The target was a PIN domain-containing protein from Cyanophyceae.

Target sequence: MKAIFADTFYWIALINSRDTWHLRAIEVSQELSNSPLIISDGIIDELFAYSSKRGDLMRLKVSELYKIFLKDPNIQIIFYTPEIRQKGIDLYEQRPDKGYSLVDCISMVIMKEIGISEVLTNDKHFAQEGFTILFPE

Starting antibody Fv, with its heavy and light chains each numbered sequentially: VH: EVQLVESGGGLIQPGGSLRLSCVVSGFTISKYYMSWIRQAPGKGLEWVSVIFDSGNTNYADSVKGRFTISRDSSQNTLYLQMNSLRAEDTAVYYCARGYMVPIAWGQGTLVTVSS VL: DIQMTQSPSPLSASVGDRVTITCQASQDVAFFFNWYQQKPGKAPKLLIHDAFDLQAGVPSRFSGSGSGTDFTFTISSLQPEDIATYYCQQAFSSPITFGGGTKVEIK

Structure prediction before any mutation:
Amino acid sequence: MKAIFADTFYWIALINSRDTWHLRAIEVSQELSNSPLIISDGIIDELFAYSSKRGDLMRLKVSELYKIFLKDPNIQIIFYTPEIRQKGIDLYEQRPDKGYSLVDCISMVIMKEIGISEVLTNDKHFAQEGFTILFPE
Amino acid sequence: EVQLVESGGGLIQPGGSLRLSCVVSGFTISKYYMSWIRQAPGKGLEWVSVIFDSGNTNYADSVKGRFTISRDSSQNTLYLQMNSLRAEDTAVYYCARGYMVPIAWGQGTLVTVSS
Amino acid sequence: DIQMTQSPSPLSASVGDRVTITCQASQDVAFFFNWYQQKPGKAPKLLIHDAFDLQAGVPSRFSGSGSGTDFTFTISSLQPEDIATYYCQQAFSSPITFGGGTKVEIK
């Protein structure tokens, strides 16, 4: 089973029932139930930030999702090191004409270092850097 | 408007075969996960099979090796080929759009397996 | 497989009553949990997904709560058209599984 990076987009689609990708993300999660998923602490931080002002129910869903991250043996959390963060900042600086966030840049660095090419996102920035996005349309 | 219409149910003897059809309208069948879900008389609901948009399939253990789910995208139709039927397969069979969240359902077709 | 234990079954109540149905999953399913209504002779209809979220067009007297293993479905004021059997369903892992159903009747 090839590992797959799970971007913030994917987790938001799972928890937000008004997201246009919501039902698709739920179904995709079943197809991937045995695939190793990689996330970073940056993805976790973005997810909690997203939910912060979206009501008690959204905050509950994110907290429940985090419990799954800790319990599911198929989900691996990669914690930022100073080295990984600096490599992400270097990529951010090397692409001054792109709108990449630092979290995207660090995610791309993690993917290259672990040797994974597929990402659960609709974000074209990953495709621009040669990754295969799994929500292209 | 989304519609799903099942057909092909009937009375069959144990060991027999039957093919169910589900004609859908209001969406393109190949773009969605499609499921068969059954309900034995006076009983609850039981998932039977799913076909993913990729064309991959999965089955409940109770029907694995006997039932085959398929689709024909040109006719917007879902099928369930049921072989080696048993008395415990007696149920109303529903066609549904989705798997983890079966959101739209047909009205069902009754399959009775009886000597 | 994840077993779903639903209670009560059956349930009798008067028009205007608050109706509560409970469902217990044999494993933690977080919020991946659905509720269906099935009227006699009809297919099931999805009312609530993600434990809490009403489908479009579903009256606000219906609500869901819970997470993990214990889930509750509530009709705040029972109406005659709510006579049906209600099913819970976990959406956490394959195979999806349903509760045994709660038939709601008017006294």
């Amino acid at each position: 089973m090839k590992a797959i990076f799970a971007d913030t987009f994917y987790w938001i689609a799972l928890i937000n029932s008004r997201d246009t990708w919501h039902l698709r993300a739920i179904e995709v999660s079943q197809e991937l139930s045995n695939s190793p998923l990689i996330i970073s602490d940056g993805i976790i931080d973005e997810l909690f930030a997203y939910s912060s002002k979206r009501g008690d129910l959204m905050r509950l869903k994110v907290s429940e999702l985090y419990k799954i991250f800790l319990k599911d043996p198929n989900i691996q959390i990669i914690f930022y090191t100073p080295e990984i963060r600096q490599k992400g900042i270097d990529l951010y600086e090397q692409r001054p004409d792109k709108g990449y966030s630092l979290v995207d840049c660090i995610s791309m660095v993690i993917m290259k270092e672990i040797g994974i090419s597929e990402v659960l996102t609709n974000d074209k920035h990953f495709a621009q850097e040669g990754f295969t996005i799994l929500f292209p349309e | 408007e989304v519609q799903l219409v099942e057909s092909g149910g009937g009375l069959i003897q144990p060991g027999g075969s039957l093919r169910l059809s589900c004609v859908v309208s209001g969406f393109t069948i190949s773009k969605y996960y499609m499921s068969w879900i059954r309900q034995a008389p006076g009983k609850g609901l039981e998932w039977v099979s799913v076909i993913f948009d990729s064309g991959n399939t999965n089955y409940a253990d109770s029907v694995k090796g006997r039932f085959t789910i398929s689709r024909d995208s040109s006719q917007n139709t879902l099928y369930l080929q049921m072989n080696s039927l048993r008395a415990e397969d007696t149920a109303v069979y529903y066609c549904a759009r989705g798997y983890m969240v079966p959101i739209a359902w047909g009205q069902g077709t009754l399959v009775t397996v009886s000597s | 497989d994840i077993q779903m234990t639903q209670s009560p079954s059956p349930l009798s109540a008067s028009v205007g009553d608050r109706v509560t149905i409970t469902c217990q999953a044999s494993q933690d399913v977080a919020f991946f949990f659905n509720w269906y209504q099935q009227k006699p002779g009809k297919a099931p209809k999805l009312l609530i997904h993600d434990a809490f979220d009403l489908q479009a067009g579903v009256p606000s007297r219906f609500s869901g709560s819970g997470s993990g293993t214990d889930f509750t479905f509530t009709i705040s004021s029972l109406q005659p058209e709510d006579i049906a059997t209600y099913y819970c369903q976990q959406a956490f892992s394959s195979p999806i599984t349903f509760g045994g159903g709660t038939k709601v009747e008017i006294k």

All structures and outcomes described here came from model predictions, not from experiments.

The first mutant was heavy Y99W + light D53N. Heavy Tyr99 lay against target Gln30 and made a backbone hydrogen bond to Glu27, while light Asp53 hydrogen-bonded to target Ser17 and formed a salt bridge with Lys61. Carrying both mutations, the binder was predicted to be severely impaired relative to the parent, here the starting design. It could not be placed reliably on the target. The lost charge, the larger ring or both may have been responsible.

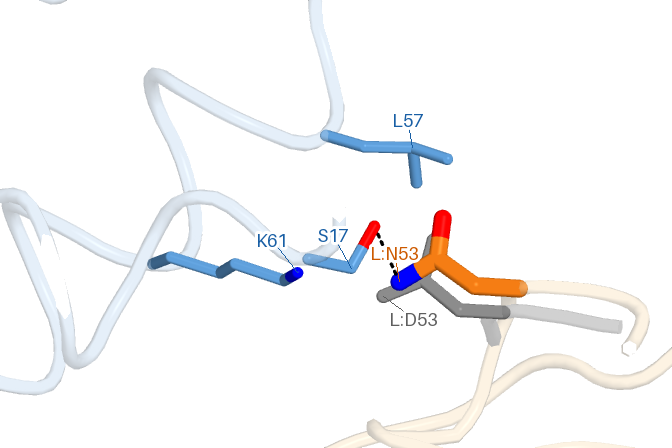
Light D53N beside target Ser17, Leu57 and Lys61, with the old side chain gray, the new one orange and target residues blue. These views use one predicted model apiece and draw its polar contacts as dashes; a bond that most other predictions lack is treated as absent in the text.

Light D53S changed only the aspartate that engaged target Ser17 and Lys61. With it in place, the binder was predicted to underperform the parent, and again no dependable binding geometry emerged. Serine and asparagine can both hydrogen-bond, but neither can form a salt bridge, so the negative charge probably mattered.

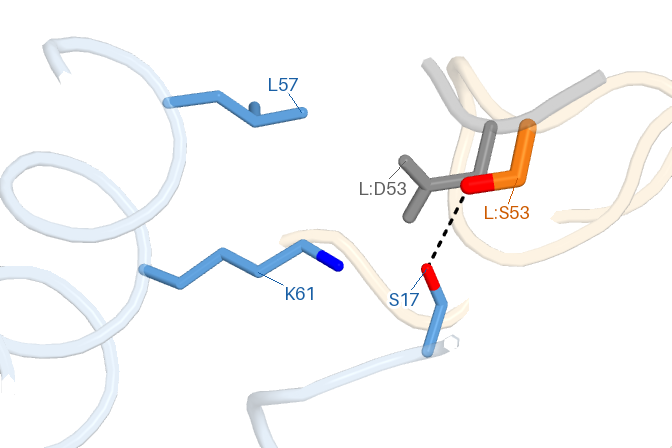
Light D53S beside target Ser17, Leu57 and Lys61.

Heavy Y33L + D53E replaced a tyrosine that hydrogen-bonded to target Arg24 and Glu31 and rested on Glu27, and an aspartate that paired with Arg24 close to the like-charged Glu31. With these included, the binder was expected to track the parent closely, so neither was kept. Heavy Leu33 still touched target Glu27, heavy Glu53 preserved the salt bridge, and heavy Ser54 gained a hydrogen bond to target Glu31. That bond and reduced repulsion may have offset the loss of the tyrosine's bonds.

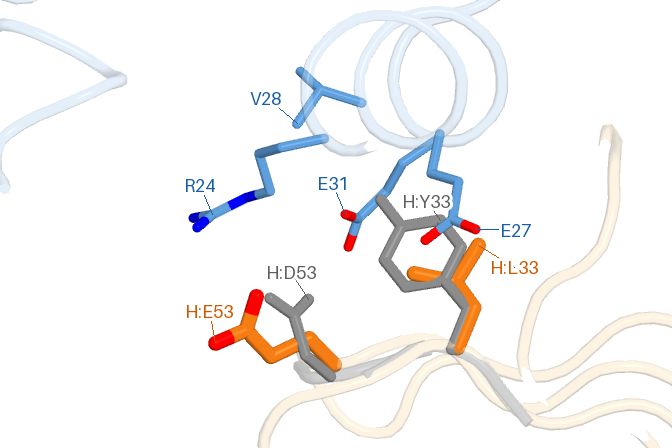
Heavy Y33L + D53E with target Arg24, Glu27, Val28 and Glu31.

Heavy Y33A + F52W removed the same tyrosine and enlarged a phenylalanine that only grazed target Glu31. The predicted effect on binding was an improvement, and this mutant became the parent. Heavy Ala33 stayed against target Glu27, while target Glu31 gained packing from heavy Trp52 and hydrogen bonds from heavy Ser54 and Asn56. The alanine plausibly made room for the broad indole, although neither mutation was tested alone.

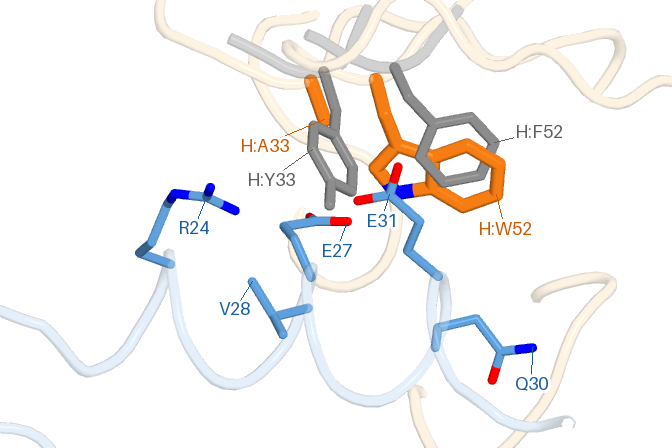
Heavy Y33A + F52W with target Arg24, Glu27, Val28, Gln30 and Glu31.

Heavy N58K altered a residue with no lasting target contact. With the lysine engineered in, the binder was modelled as a tighter partner, and the mutation was carried forward. Heavy Lys58 made no stable contact either, but heavy Trp52 gained a hydrogen bond to target Glu27, and light Asp28 a salt bridge to target Lys71. The benefit was presumably indirect, through a loop adjustment or longer-range attraction to the target's glutamates.

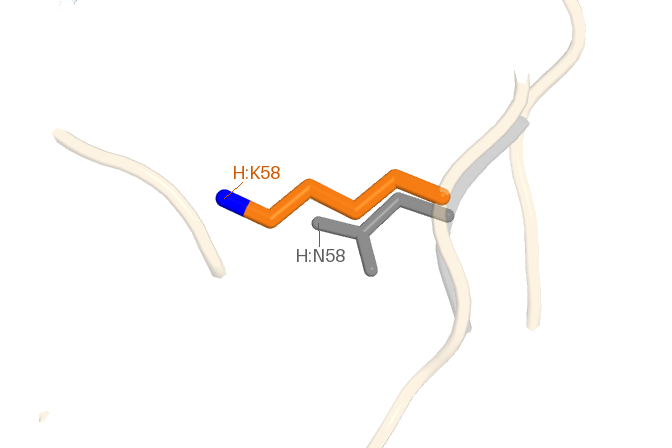
Heavy N58K, with no target residue near enough to be drawn.

Heavy D53R + M100G reversed the charge that paired with target Arg24 near Glu31, and removed a methionine side chain that covered target Ile26, Glu27 and Gln30. Against the parent, the pair won on predicted binding, and both mutations were retained. Heavy Arg53 lay against target Arg24 despite their like charges, and heavy Gly100 only brushed target Ile26 and Gln30. Target Glu27 lost hydrogen bonds from heavy Trp52 and Tyr99 but gained one from the heavy Ala33 backbone. Target Gln30 gained packing from heavy Tyr99 and a bond to the light Ala91 backbone. The loops may have settled better around the helix, or repulsion from target Glu31 may have eased; the two contributions could not be separated.

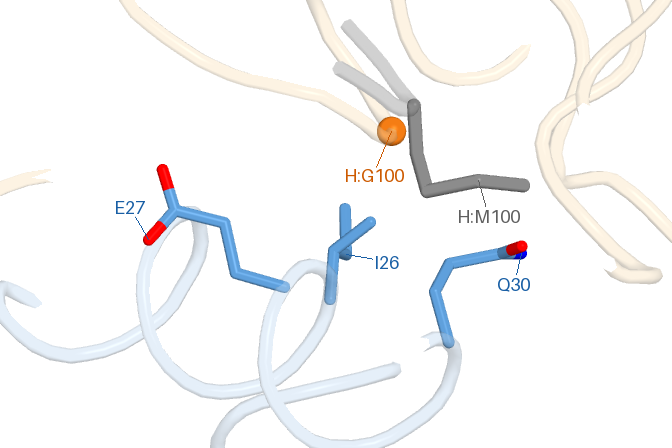
Heavy M100G with target Ile26, Glu27 and Gln30.

Heavy G100P put a rigid ring where the glycine skimmed target Ile26 and Gln30. Carrying it, the binder was essentially unchanged in predicted binding, and glycine stayed. The proline packed against both residues and light Ser94 gained a hydrogen bond to target Gln30, but heavy Val101 lost its packing with target Leu23. The gains and the loss apparently cancelled.

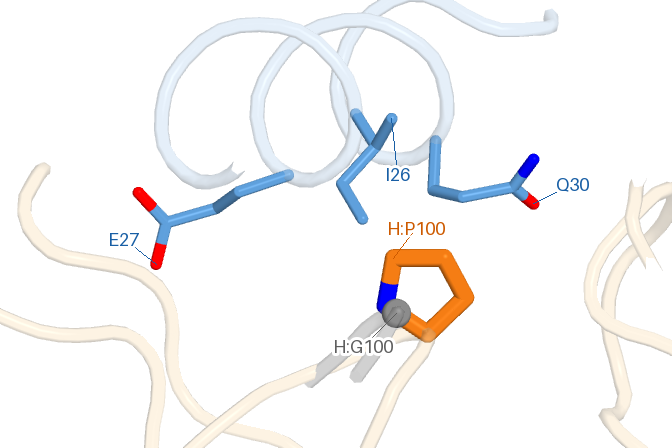
Heavy G100P with target Ile26, Glu27 and Gln30.

Heavy A33Y + R53E exchanged the alanine that bonded to target Glu27 through its backbone and the arginine that rested on target Arg24. With these in place, the binder fell short of the parent in predicted binding and was dropped. Heavy Tyr33 touched target Glu27 without that bond, and heavy Glu53 scarcely reached target Arg24. The backbone of heavy residues 99 to 101 gained bonds to target Glu27, but heavy Trp52 no longer packed there. The tyrosine may have crowded the tryptophan, while the glutamate offered no salt bridge in return.

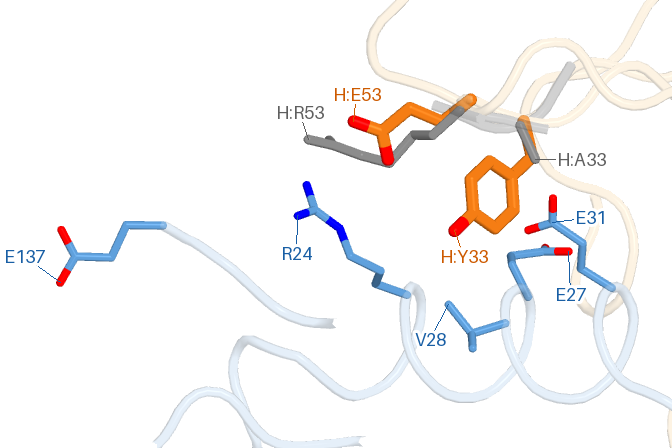
Heavy A33Y + R53E with target Arg24, Glu27, Val28, Glu31 and Glu137.

Heavy W52Q + R53T replaced that arginine along with the tryptophan, which spanned target Glu27, Gln30 and Glu31 and hydrogen-bonded to the Glu27 backbone. The computed effect on binding, judged against the parent, was a large reduction. Heavy Gln52 packed only against target Glu31, and heavy Ala33 lost its backbone bond. New hydrogen bonds, from heavy Thr53 to target Glu27 and from heavy Lys58 to the target Gln30 backbone, did not compensate. Losing the broad aromatic surface was a likely cause, though losing the arginine could have contributed.

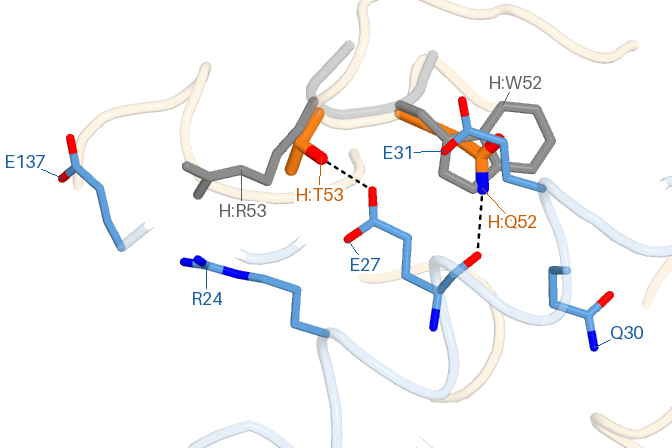
Heavy W52Q + R53T with target Arg24, Glu27, Gln30, Glu31 and Glu137.

Heavy S54R + light A91H changed a serine that hydrogen-bonded to target Glu31 and an alanine whose backbone bonded to target Gln30. The resulting binder was predicted to be about as tight a partner as the parent, which was retained. Heavy Arg54 formed a salt bridge with target Glu31, and light His91 kept the backbone bond while reaching target Ile26. However, light Asp50 lost its salt bridge to target Lys61 and light Phe92 its backbone bond to target Gln30, which probably evened the balance.

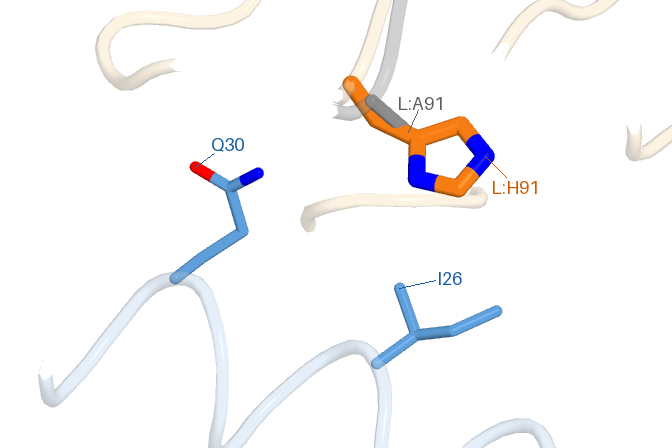
Light A91H with target Ile26 and Gln30.

Heavy I103L reshaped a side chain in marginal contact with target Leu23. It roughly tied with the parent on predicted binding and was not adopted. The leucine made the same glancing contact, suggesting that this position was too peripheral for such a conservative swap to matter.

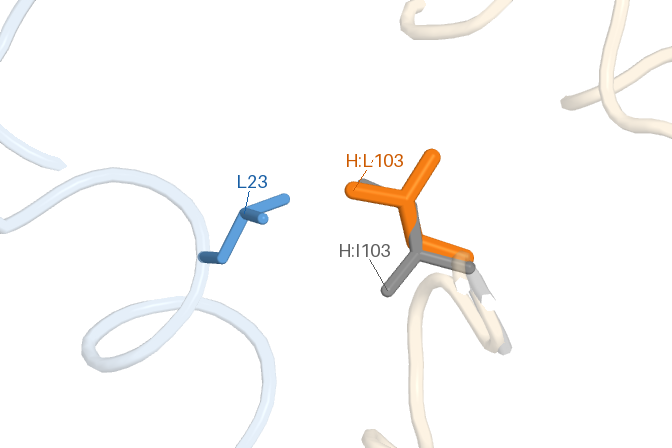
Heavy I103L with target Leu23.

Heavy Y32M replaced a tyrosine that just reached target Glu27. Carrying the methionine, the binder showed little change in computed binding, and the parent stood. Heavy Met32 settled against target Leu23, a reasonable hydrophobic pairing, and the contacts did not explain the lack of a gain.

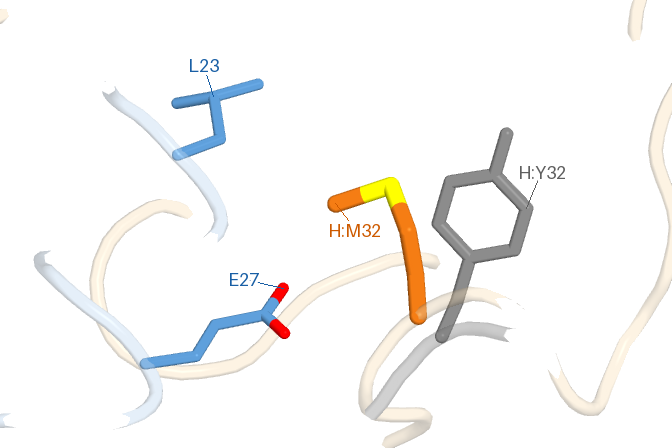
Heavy Y32M with target Leu23 and Glu27.

Heavy V101L + light F31Y enlarged a valine lying on target Leu23 and Ile26 and a phenylalanine lying on target Ile15 and Lys61. With both in place, the binder was predicted to match the parent, and neither was taken forward. Heavy Leu101 held target Ile26 but not Leu23, while light Tyr31 kept both contacts. Light Phe32 reached target Leu65, and the backbone of heavy residues 99 to 101 bonded to target Glu27. The loss of the light Asp50 salt bridge and of backbone bonds from heavy Ala33 and light Phe92 seemed to offset these gains.

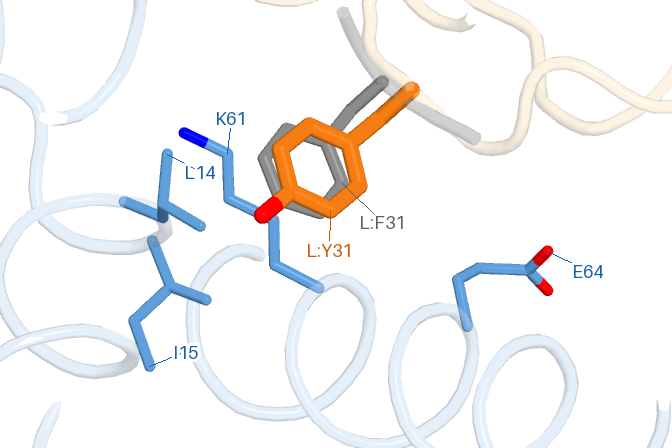
Light F31Y with target Leu14, Ile15, Lys61 and Glu64.

Heavy Y99F + G100Y took the hydroxyl from the tyrosine against target Gln30 and put a large ring where glycine grazed target Ile26 and Gln30. With these included, the binder was expected to bind far more weakly than the parent, and both were discarded. The modelled complex was too uncertain to interpret. Crowding at heavy position 100 was plausible, since glycine, proline and methionine had all been accommodated, but a role for the hydroxyl could not be excluded.

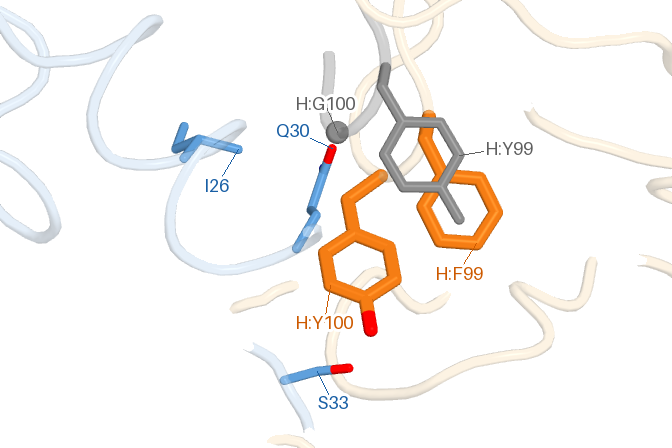
Heavy Y99F + G100Y with target Ile26, Gln30 and Ser33.

The best design carried heavy Y33A + F52W + D53R + N58K + M100G and the original light chain. It had a confidently modelled interface and was predicted to bind far better than the starting Fv.

Final sequence: VH: EVQLVESGGGLIQPGGSLRLSCVVSGFTISKYAMSWIRQAPGKGLEWVSVIWRSGNTKYADSVKGRFTISRDSSQNTLYLQMNSLRAEDTAVYYCARGYGVPIAWGQGTLVTVSS VL: DIQMTQSPSPLSASVGDRVTITCQASQDVAFFFNWYQQKPGKAPKLLIHDAFDLQAGVPSRFSGSGSGTDFTFTISSLQPEDIATYYCQQAFSSPITFGGGTKVEIK

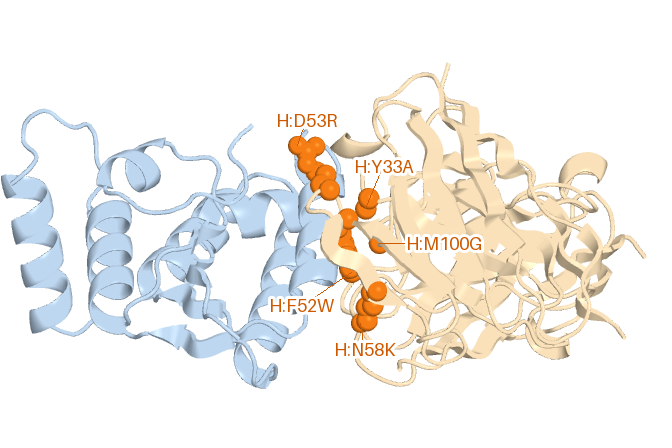
The whole final complex, with the target pale blue, the binder pale orange and the side chains that differ from the start as orange spheres.

On the target helix bearing Glu27, Gln30 and Glu31, the predictions favored a broad aromatic at heavy 52 together with a small residue at heavy 33. Polar side chains at heavy 54 and 56 bonded to target Glu31, while heavy Tyr99 and the backbone of light residues 91, 92 and 94 held target Gln30. The predictions also favored lysine at heavy 58, and arginine at heavy 53 in combination with glycine or proline at heavy 100.

Hydrophobic contact came from an aliphatic residue at heavy 101 on target Ile26, and from aromatics at light 31, 32, 52 and 92 on target Ile15, Leu14, Leu57 and Ile68, respectively. Light Asp50 and Asp53 paired with target Lys61, and light Asp28 with target Lys71.

The most clearly isolated liability was removing the acid at light 53. On the evidence of paired mutations only, the predictions also argued against replacing heavy Trp52, Arg53 or Tyr99, and against a bulky aromatic at heavy 100, or at heavy 33 once the tryptophan was present. Extra contacts often brought no predicted gain when they displaced existing ones.